The target is acylphosphatase from Chlamydiota bacterium: MGGRLYLNKFSEEIQGSLILIGSSMLELHATVHGRVHAIGFRATTCSFAQQMSLKGLVRNKMDGSVEIIAQGKKELLEKLIDKLKSAFDQIEDIEIKYAEPKTSYEGFSISL

The starting antibody Fv, numbered sequentially along each chain, is: VH: EVQLVESGGGLVQPGGSLRLSCAASGFTFSIYDIHWVRQAPGKGLEWVGWIKPDSGKTDYADSVKGRFTISADTSKNTAYLQMNSLRAEDTAVYYCARKSILDLYWGQGTLVTVSS VL: DIQMTQSPSSLSASVGDRVTITCRASQDVRSFLAWYQQKPGKAPKLLIYSASKLESGVPSRFSGSGSGTDFTLTISSLQPEDFATYYCQQNYKKPYTFGQGTKVEIK

Folding the sequences together gives this model.
Amino acid sequence: MGGRLYLNKFSEEIQGSLILIGSSMLELHATVHGRVHAIGFRATTCSFAQQMSLKGLVRNKMDGSVEIIAQGKKELLEKLIDKLKSAFDQIEDIEIKYAEPKTSYEGFSISL
Amino acid sequence: EVQLVESGGGLVQPGGSLRLSCAASGFTFSIYDIHWVRQAPGKGLEWVGWIKPDSGKTDYADSVKGRFTISADTSKNTAYLQMNSLRAEDTAVYYCARKSILDLYWGQGTLVTVSS
Amino acid sequence: DIQMTQSPSSLSASVGDRVTITCRASQDVRSFLAWYQQKPGKAPKLLIYSASKLESGVPSRFSGSGSGTDFTLTISSLQPEDFATYYCQQNYKKPYTFGQGTKVEIK
């Protein structure tokens, strides 16, 4: 019991240190351009993000683009974008910005 | 900092075998595709193949398919290129690279010379 | 596979010259086109990604343009450290193929 609890705390500190060395928690803002409305893009984004335990949202914009806000390790955020690029031939360009997380999200959802 | 270090290059006779290593640090190895790219002396860059370390899925250029095998050991953060039935035209500097939409990091390369 | 064809294969230029290198894809690659600089004995260095976006730390004299099948790398005022070989690469669909390279030499 005691040894297990000690190891769990120690493991969390080591894993936390390794995460800090290899990545940091960031907020991704991506704008996806192309024929990306009404093709399952938001649903697929949501599915990929949930599988990666990322938090945030995806929504259509009035100009025909799709906005993604996702929080997580930089590497997972980059993987999300790479998976979407691979999944949708209709993507013409992706604008990406990183910021510090400021909004708390409970999960990843499609926003209207 | 992201680092990729290739090793295992050297002189080998035609028909021989050699295994290259790509040791990765500074990132979460298992979630990035790892690519092998080669450059023959005085020639351009040629894609060799890739691996998804988490699933083990791979693909290869036609020029090496059936002779080269890419593998990964996620516990060691290392990708491998096993080269069999080597030919003179396989002589090149071999690079590994981590590929993502925003970042592309190359190793410094390791030279493989196939000569009798 | 998507073929990438660069033009010219080589060029000679003087310090201060404006240099233009073109890259043509055999299929539409959207904006997913990168430009690399390579000096002898060194790994390639990323200059431009997504056709026109400058990699961090790359001098502003480098610029990229184009979309679809036709792309251009421009060096607005060539410097001594810019004598190198330049490659385009599409990263739209695997295999991510490279152009054959353009060698920029001292005139």
């Amino acid at each position: 019991m005691g040894g297990r609890l000690y190891l769990n705390k120690f493991s969390e500190e080591i894993q936390g240190s390794l995460i800090l060395i290899g990545s940091s928690m960031l907020e991704l803002h991506a704008t996806v351009h192309g024929r990306v409305h009404a093709i399952g893009f938001r649903a697929t984004t949501c599915s990929f993000a949930q599988q990666m335990s990322l938090k945030g949202l995806v929504r259509n914009k009035m100009d025909g683009s799709v906005e993604i806000i996702a929080q997580g390790k930089k590497e997972l955020l980059e993987k999300l974008i790479d998976k979407l690029k691979s999944a949708f031939d209709q993507i013409e360009d992706i604008e990406i910005k990183y910021a510090e997380p400021k909004t708390s999200y409970e999960g990843f959802s499609i926003s209207l | 900092e992201v680092q990729l270090v290739e090793s295992g290059g050297g002189l080998v006779q035609p028909g021989g075998s050699l295994r290259l290593s790509c040791a990765a640090s500074g990132f979460t190895f298992s979630i990035y595709d790892i690519h092998w790219v080669r450059q023959a002396p005085g020639k351009g860059l040629e894609w060799v193949g890739w691996i998804k370390p988490d699933s083990g899925k791979t693909d290869y250029a036609d020029s090496v398919k059936g002779r080269f095998t890419i593998s990964a050991d996620t516990s060691k953060n290392t990708a491998y290129l096993q080269m069999n039935s080597l030919r003179a035209e396989d002589t090149a500097v071999y690079y590994c690279a981590r590929k993502s939409i925003l970042d592309l990091y190359w190793g410094q390369g390791t030279l493989v010379t196939v000569s009798s | 596979d998507i073929q990438m064809t660069q033009s010219p294969s080589s060029l000679s230029a003087s310090v201060g010259d404006r240099v233009t290198i073109t890259c043509r894809a055999s299929q539409d690659v959207r904006s997913f086109l990168a430009w690399y600089q390579q000096k002898p004995g060194k790994a390639p260095k990323l200059l431009i990604y997504s056709a026109s976006k400058l990699e961090s730390g790359v001098p502003s004299r480098f610029s990229g343009s184009g979309s679809g099948t036709d792309f251009t790398l421009t060096i607005s005022s060539l410097q001594p450290e810019d004598f190198a070989t330049y490659y385009c690469q599409q990263n739209y669909k695997k295999p991510y193929t490279f152009g054959q390279g353009t060698k920029v030499e001292i005139k």

All structures and binding effects described here are computed predictions, not experimental measurements.

When heavy-chain Ile31→Phe and light-chain Phe32→Arg are modeled together, the complex is destabilized. In the starting design, Ile31 lies against target Glu75 and Leu76, and Phe32 against target Lys85 and Ile91. The mutant cannot be placed reliably. Arginine may be repelled by the target lysine, but the two effects are not separated, and neither substitution is kept.

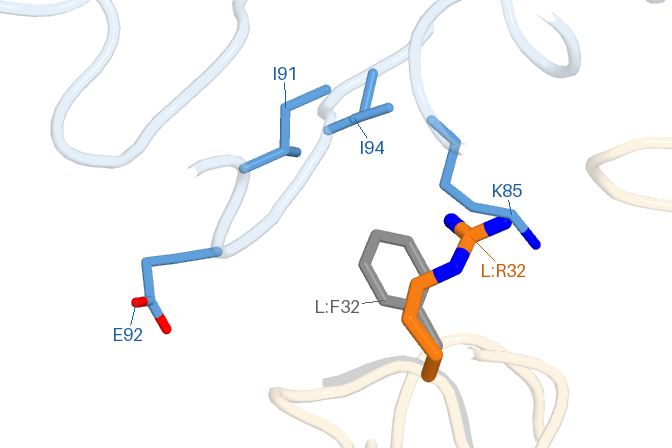
Light-chain Phe32→Arg is overlaid on the earlier pose, with the old side chain gray, the new one orange, and target Lys85, Ile91, Glu92 and Ile94 blue. Dashes in these pictures mark polar contacts in a single prediction; only those that persist from model to model count as bonds in the text.

Grafting heavy-chain Ile31→Phe and light-chain Glu55→Gln onto the starting design improves its predicted grip. Phenylalanine preserves the packing against target Glu75 and Leu76, perhaps with broader coverage, while neither residue at light-chain 55 makes a lasting contact. Heavy-chain Ile101 also gains a backbone hydrogen bond to target Asp82. Either substitution could be responsible, and both enter the best design so far. Arginine now looks the likelier cause of the previous loss.

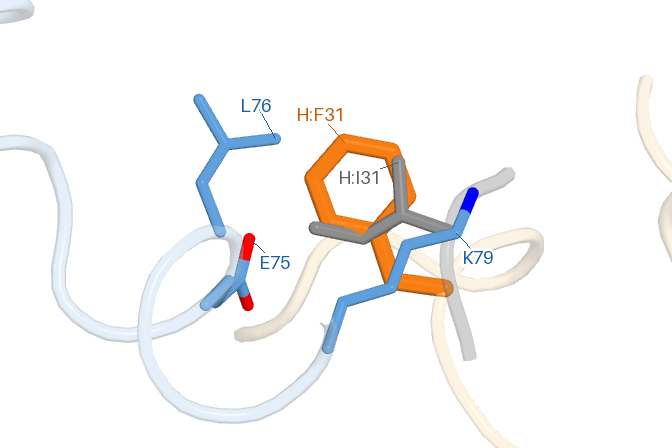
Heavy-chain Ile31→Phe is shown beside target Glu75, Leu76 and Lys79.

With light-chain Arg30→Lys, the binder is predicted to perform much like the best design so far. Arginine forms a salt bridge with target Glu92, rests against it, and hydrogen-bonds to the backbone of target Asp89. Lysine retains only the packing, so those polar bonds appear dispensable when a long, positive side chain remains. The substitution is not adopted.

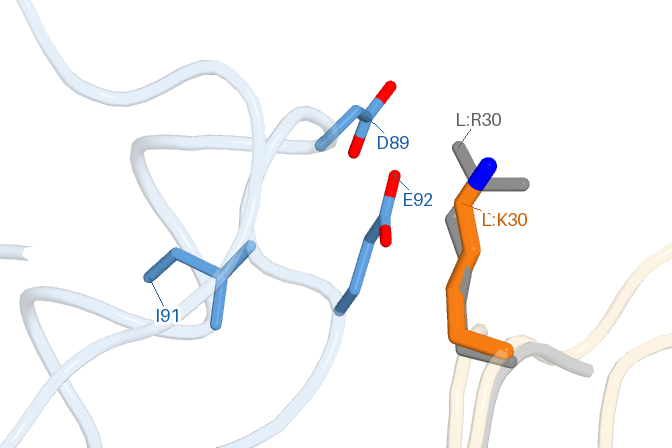
Light-chain Arg30→Lys is shown with target Asp89, Ile91 and Glu92.

Predicted affinity for the mutant combining heavy-chain Leu102→Tyr and light-chain Arg30→Ile falls sharply. Leucine had packed against target Ile96, and arginine had paired with target Glu92. No dependable binding geometry emerges. Tyrosine may be too bulky, or the lost positive charge may matter, and both substitutions are dropped.

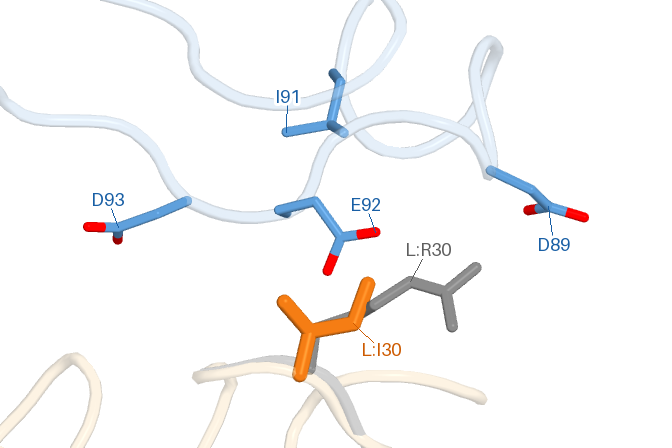
Light-chain Arg30→Ile is overlaid on the earlier pose near target Asp89, Ile91, Glu92 and Asp93.

Light-chain Arg30→Ser is evaluated alone, and the computed effect is strongly unfavorable. The mutant's placement is uncertain, but serine has neither the reach nor the charge that arginine and lysine offer target Glu92. One or both properties seem necessary, and arginine stays.

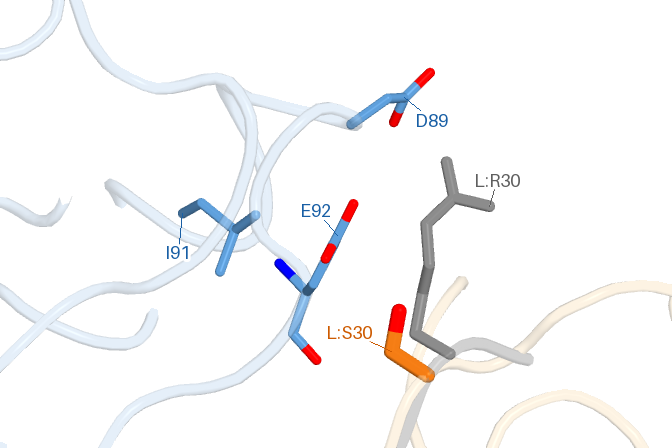
Light-chain Arg30→Ser appears beside target Asp89, Ile91 and Glu92.

Combining heavy-chain Lys52→Glu and Pro53→Thr with light-chain Arg30→Lys is expected to improve binding. Lys52 had no persistent contact, whereas Glu52 grazes target Lys83. Position 53 makes no steady contact before or after, and Lys30 again keeps only the packing on target Glu92. Since Arg30→Lys alone was neutral, the gain probably involves the heavy-chain pair, perhaps because a negative charge suits target Lys79 and Lys83. All three substitutions are carried forward.

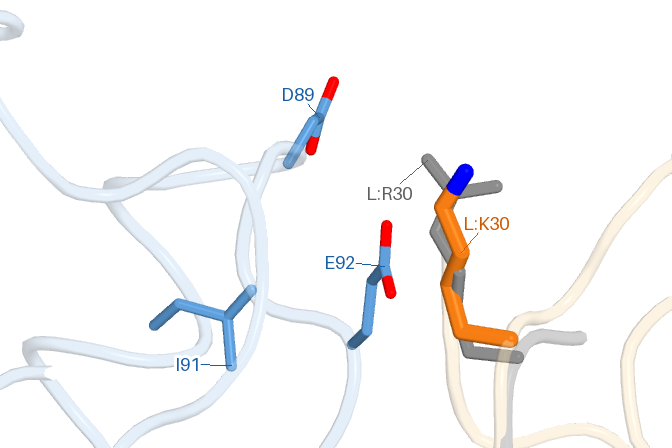
Light-chain Arg30→Lys in this mutant is drawn with target Asp89, Ile91 and Glu92.

When heavy-chain Thr28→Tyr is modeled, the complex is greatly destabilized. Threonine hydrogen-bonds to target Glu75 through both its backbone and its side chain. The mutant gives no trustworthy structure, but tyrosine plausibly holds its hydroxyl too far out to reproduce this compact arrangement. Threonine is retained.

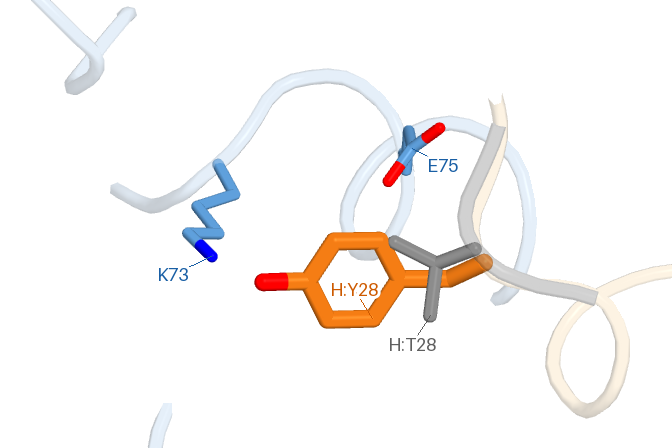
Heavy-chain Thr28→Tyr is overlaid on the earlier pose beside target Lys73 and Glu75.

Grafting light-chain Ser31→Arg onto the best design so far leaves its predicted grip essentially unchanged. The serine side chain hydrogen-bonds to target Asp93 and the backbone of target Glu92. Arginine trades these bonds for a salt bridge to Asp93, while preserving the packing there and the backbone-to-backbone bond with Glu92. The exchange appears even, and serine stays.

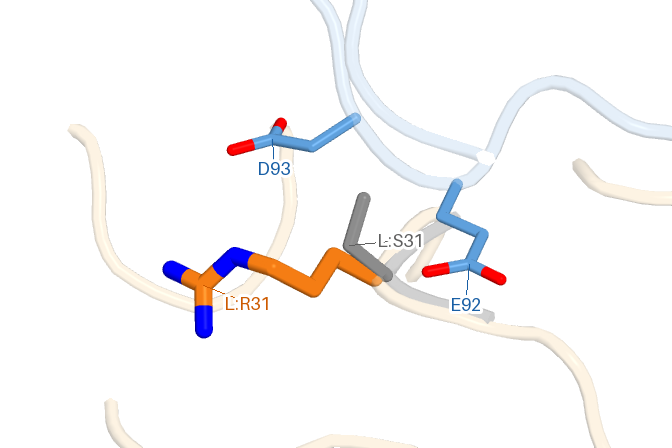
Light-chain Ser31→Arg is shown with target Glu92 and Asp93.

With heavy-chain Leu104→Ile, the binder is predicted to outperform the best design so far by a wide margin. The contacts do not explain this: neither residue steadily touches the target, and light-chain Lys53 loses a hydrogen bond to the backbone of target Ile94. Branching nearer the backbone might favorably shape the loop carrying heavy-chain Ile101 and Leu102. The substitution is kept.

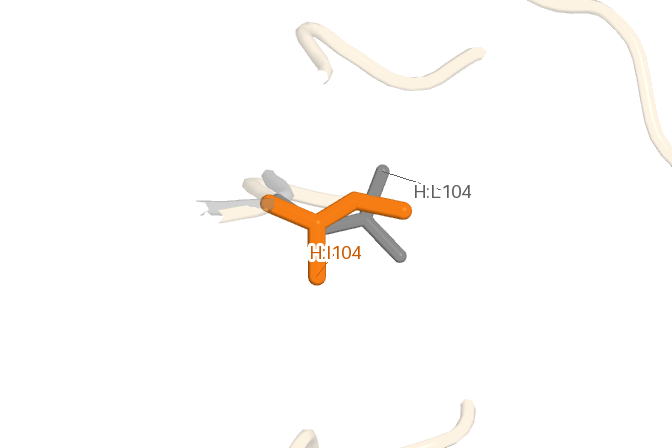
Heavy-chain Leu104→Ile is shown with no target residue near enough to draw.

Predicted affinity for the mutant carrying heavy-chain Leu102→Ser with light-chain Phe32→Leu and Tyr96→Phe drops steeply. Beforehand, Leu102 covers target Ile96, Phe32 lies against target Lys85, Ile91 and Glu92, and Tyr96 brushes that same lysine. The new contacts cannot be assigned. Shrinking two packing side chains is a plausible cause, though no substitution is isolated, and all are discarded.

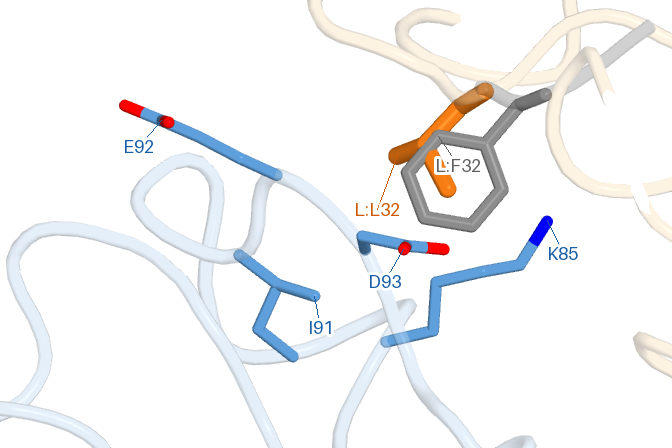
Light-chain Phe32→Leu appears with target Lys85, Ile91, Glu92 and Asp93.

Light-chain Lys30→Phe, Ser31→Arg and Phe32→Glu are evaluated together, and the prediction is strongly unfavorable. Phe30 still meets target Glu92, but Arg31 only skims target Asp93, without serine's hydrogen bonds. Glu32 replaces aromatic packing with a salt bridge to target Lys85, at the price of approaching the like-charged Asp93. The binder shifts, bringing heavy-chain Asp33 near target Asp82 and breaking the bonds from heavy-chain Thr28 to target Glu75. New salt bridges apparently cannot compensate, and the mutant is set aside.

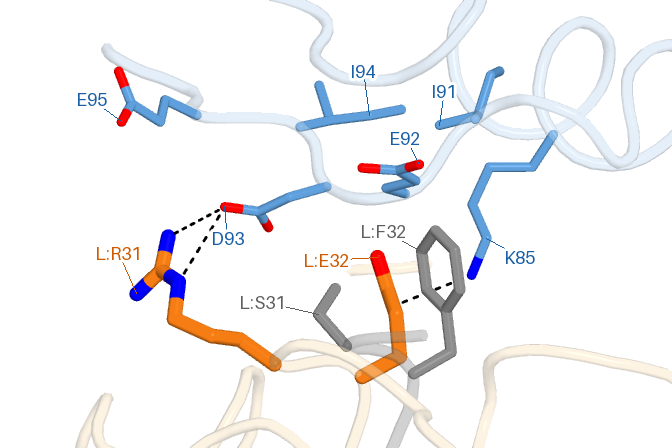
Light-chain Phe32→Glu and Ser31→Arg are shown with target Lys85 and Ile91 through Glu95.

Light-chain Phe32→Tyr is expected to impair binding severely. It adds only a hydroxyl to the ring lying against target Lys85, Ile91 and Glu92, yet the mutant finds no convincing placement. The site may lack room or a hydrogen-bond partner for that group. Phenylalanine remains.

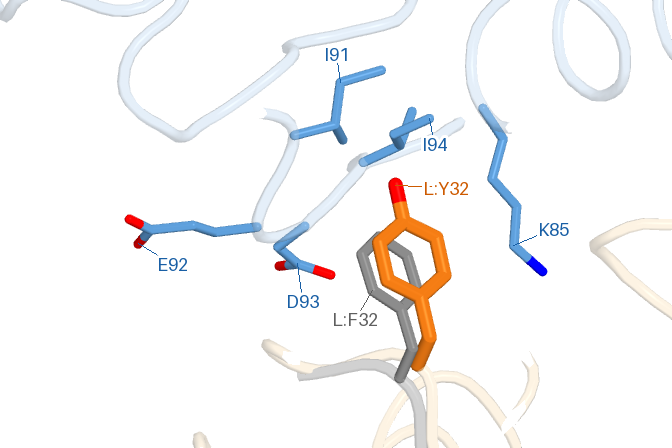
Light-chain Phe32→Tyr is drawn beside target Lys85 and Ile91 through Ile94.

When heavy-chain Phe27→Tyr and light-chain Ser50→Arg are modeled, the complex is destabilized. Either ring at position 27 only grazes target Glu75. Arg50 exchanges a glancing contact with target Asp93 for a hydrogen bond to the backbone of target Ile94. Heavy-chain contacts rearrange, with some gains, but light-chain Ser31 loses its backbone-to-backbone bond with target Glu92 and its packing on Asp93. These losses may outweigh the additions, and neither substitution is kept.

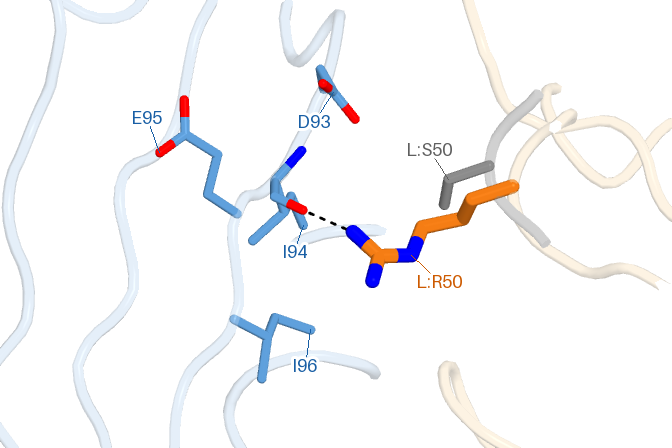
Light-chain Ser50→Arg is shown with target Asp93, Ile94, Glu95 and Ile96.

Grafting heavy-chain Ser30→Thr onto the best design so far leaves its modeled grip about the same. Both residues make only marginal contact with target Lys79, so the added methyl group presumably has little to engage. Serine is retained.

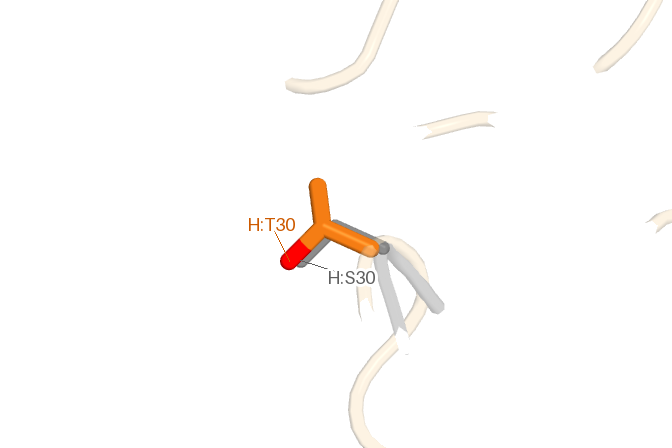
Heavy-chain Ser30→Thr is shown with no target residue close enough to include.

With heavy-chain Tyr32→Lys, the binder is predicted to fall far short of the best design so far. Tyrosine rests on target Glu75 and Glu78 and hydrogen-bonds to the latter. Lysine, despite its complementary charge, holds no steady contact. The binder moves, and heavy-chain Thr28 and Phe31 lose their hold on Glu75, suggesting that the tyrosine positions this loop. The substitution is rejected.

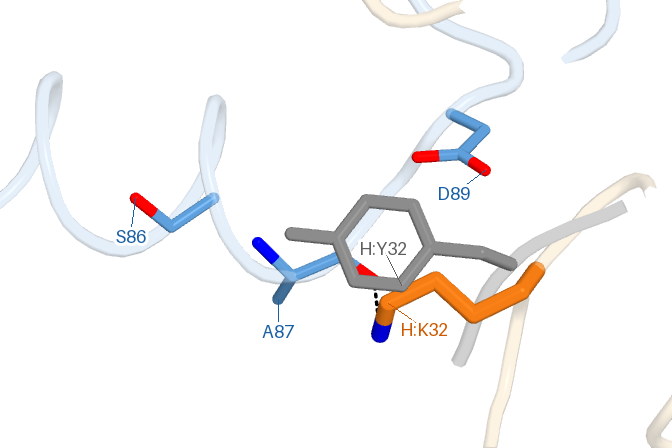
Heavy-chain Tyr32→Lys is shown with the earlier binder overlaid on the new pose, near target Ser86, Ala87 and Asp89.

The best design overall carries heavy-chain Ile31→Phe, Lys52→Glu, Pro53→Thr and Leu104→Ile with light-chain Arg30→Lys and Glu55→Gln. Its interface is modeled with confidence, and it is predicted to bind far better than the starting design.

Its sequence is: VH: EVQLVESGGGLVQPGGSLRLSCAASGFTFSFYDIHWVRQAPGKGLEWVGWIETDSGKTDYADSVKGRFTISADTSKNTAYLQMNSLRAEDTAVYYCARKSILDIYWGQGTLVTVSS VL: DIQMTQSPSSLSASVGDRVTITCRASQDVKSFLAWYQQKPGKAPKLLIYSASKLQSGVPSRFSGSGSGTDFTLTISSLQPEDFATYYCQQNYKKPYTFGQGTKVEIK

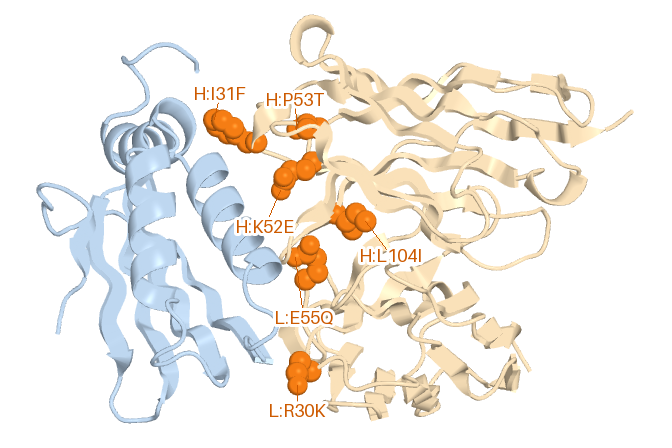
The final complex is shown with the target pale blue, the binder pale orange, and side chains that differ from the start as orange spheres.

Along the target's helix, the predictions favor a compact hydrogen-bonding threonine at heavy-chain 28 and aromatic residues at heavy-chain 31 and 32, gathered around target Glu75, Leu76 and Glu78. Acidic residues appear to suit the neighboring lysines, with heavy-chain Asp54 pairing with target Lys79 and heavy-chain Glu52 near target Lys83. Aliphatic heavy-chain Ile101 and Leu102 cover target Ile81, Ile94 and Ile96, and isoleucine is preferred at heavy-chain 104 despite making no steady contact.

Along the target's acidic stretch from Asp89 to Asp93, they favor a long, positive side chain at light-chain 30 and a hydrogen-bond donor at 31, supported by salt bridges from light-chain Lys53 and Lys93. Phenylalanine is the preferred residue at light-chain 32, where even an added hydroxyl is costly. The predictions argue against a short, neutral residue at light-chain 30, a bulky one at heavy-chain 28, and trading the aromatic ring at position 32 of either chain for a charge, however complementary that charge looks.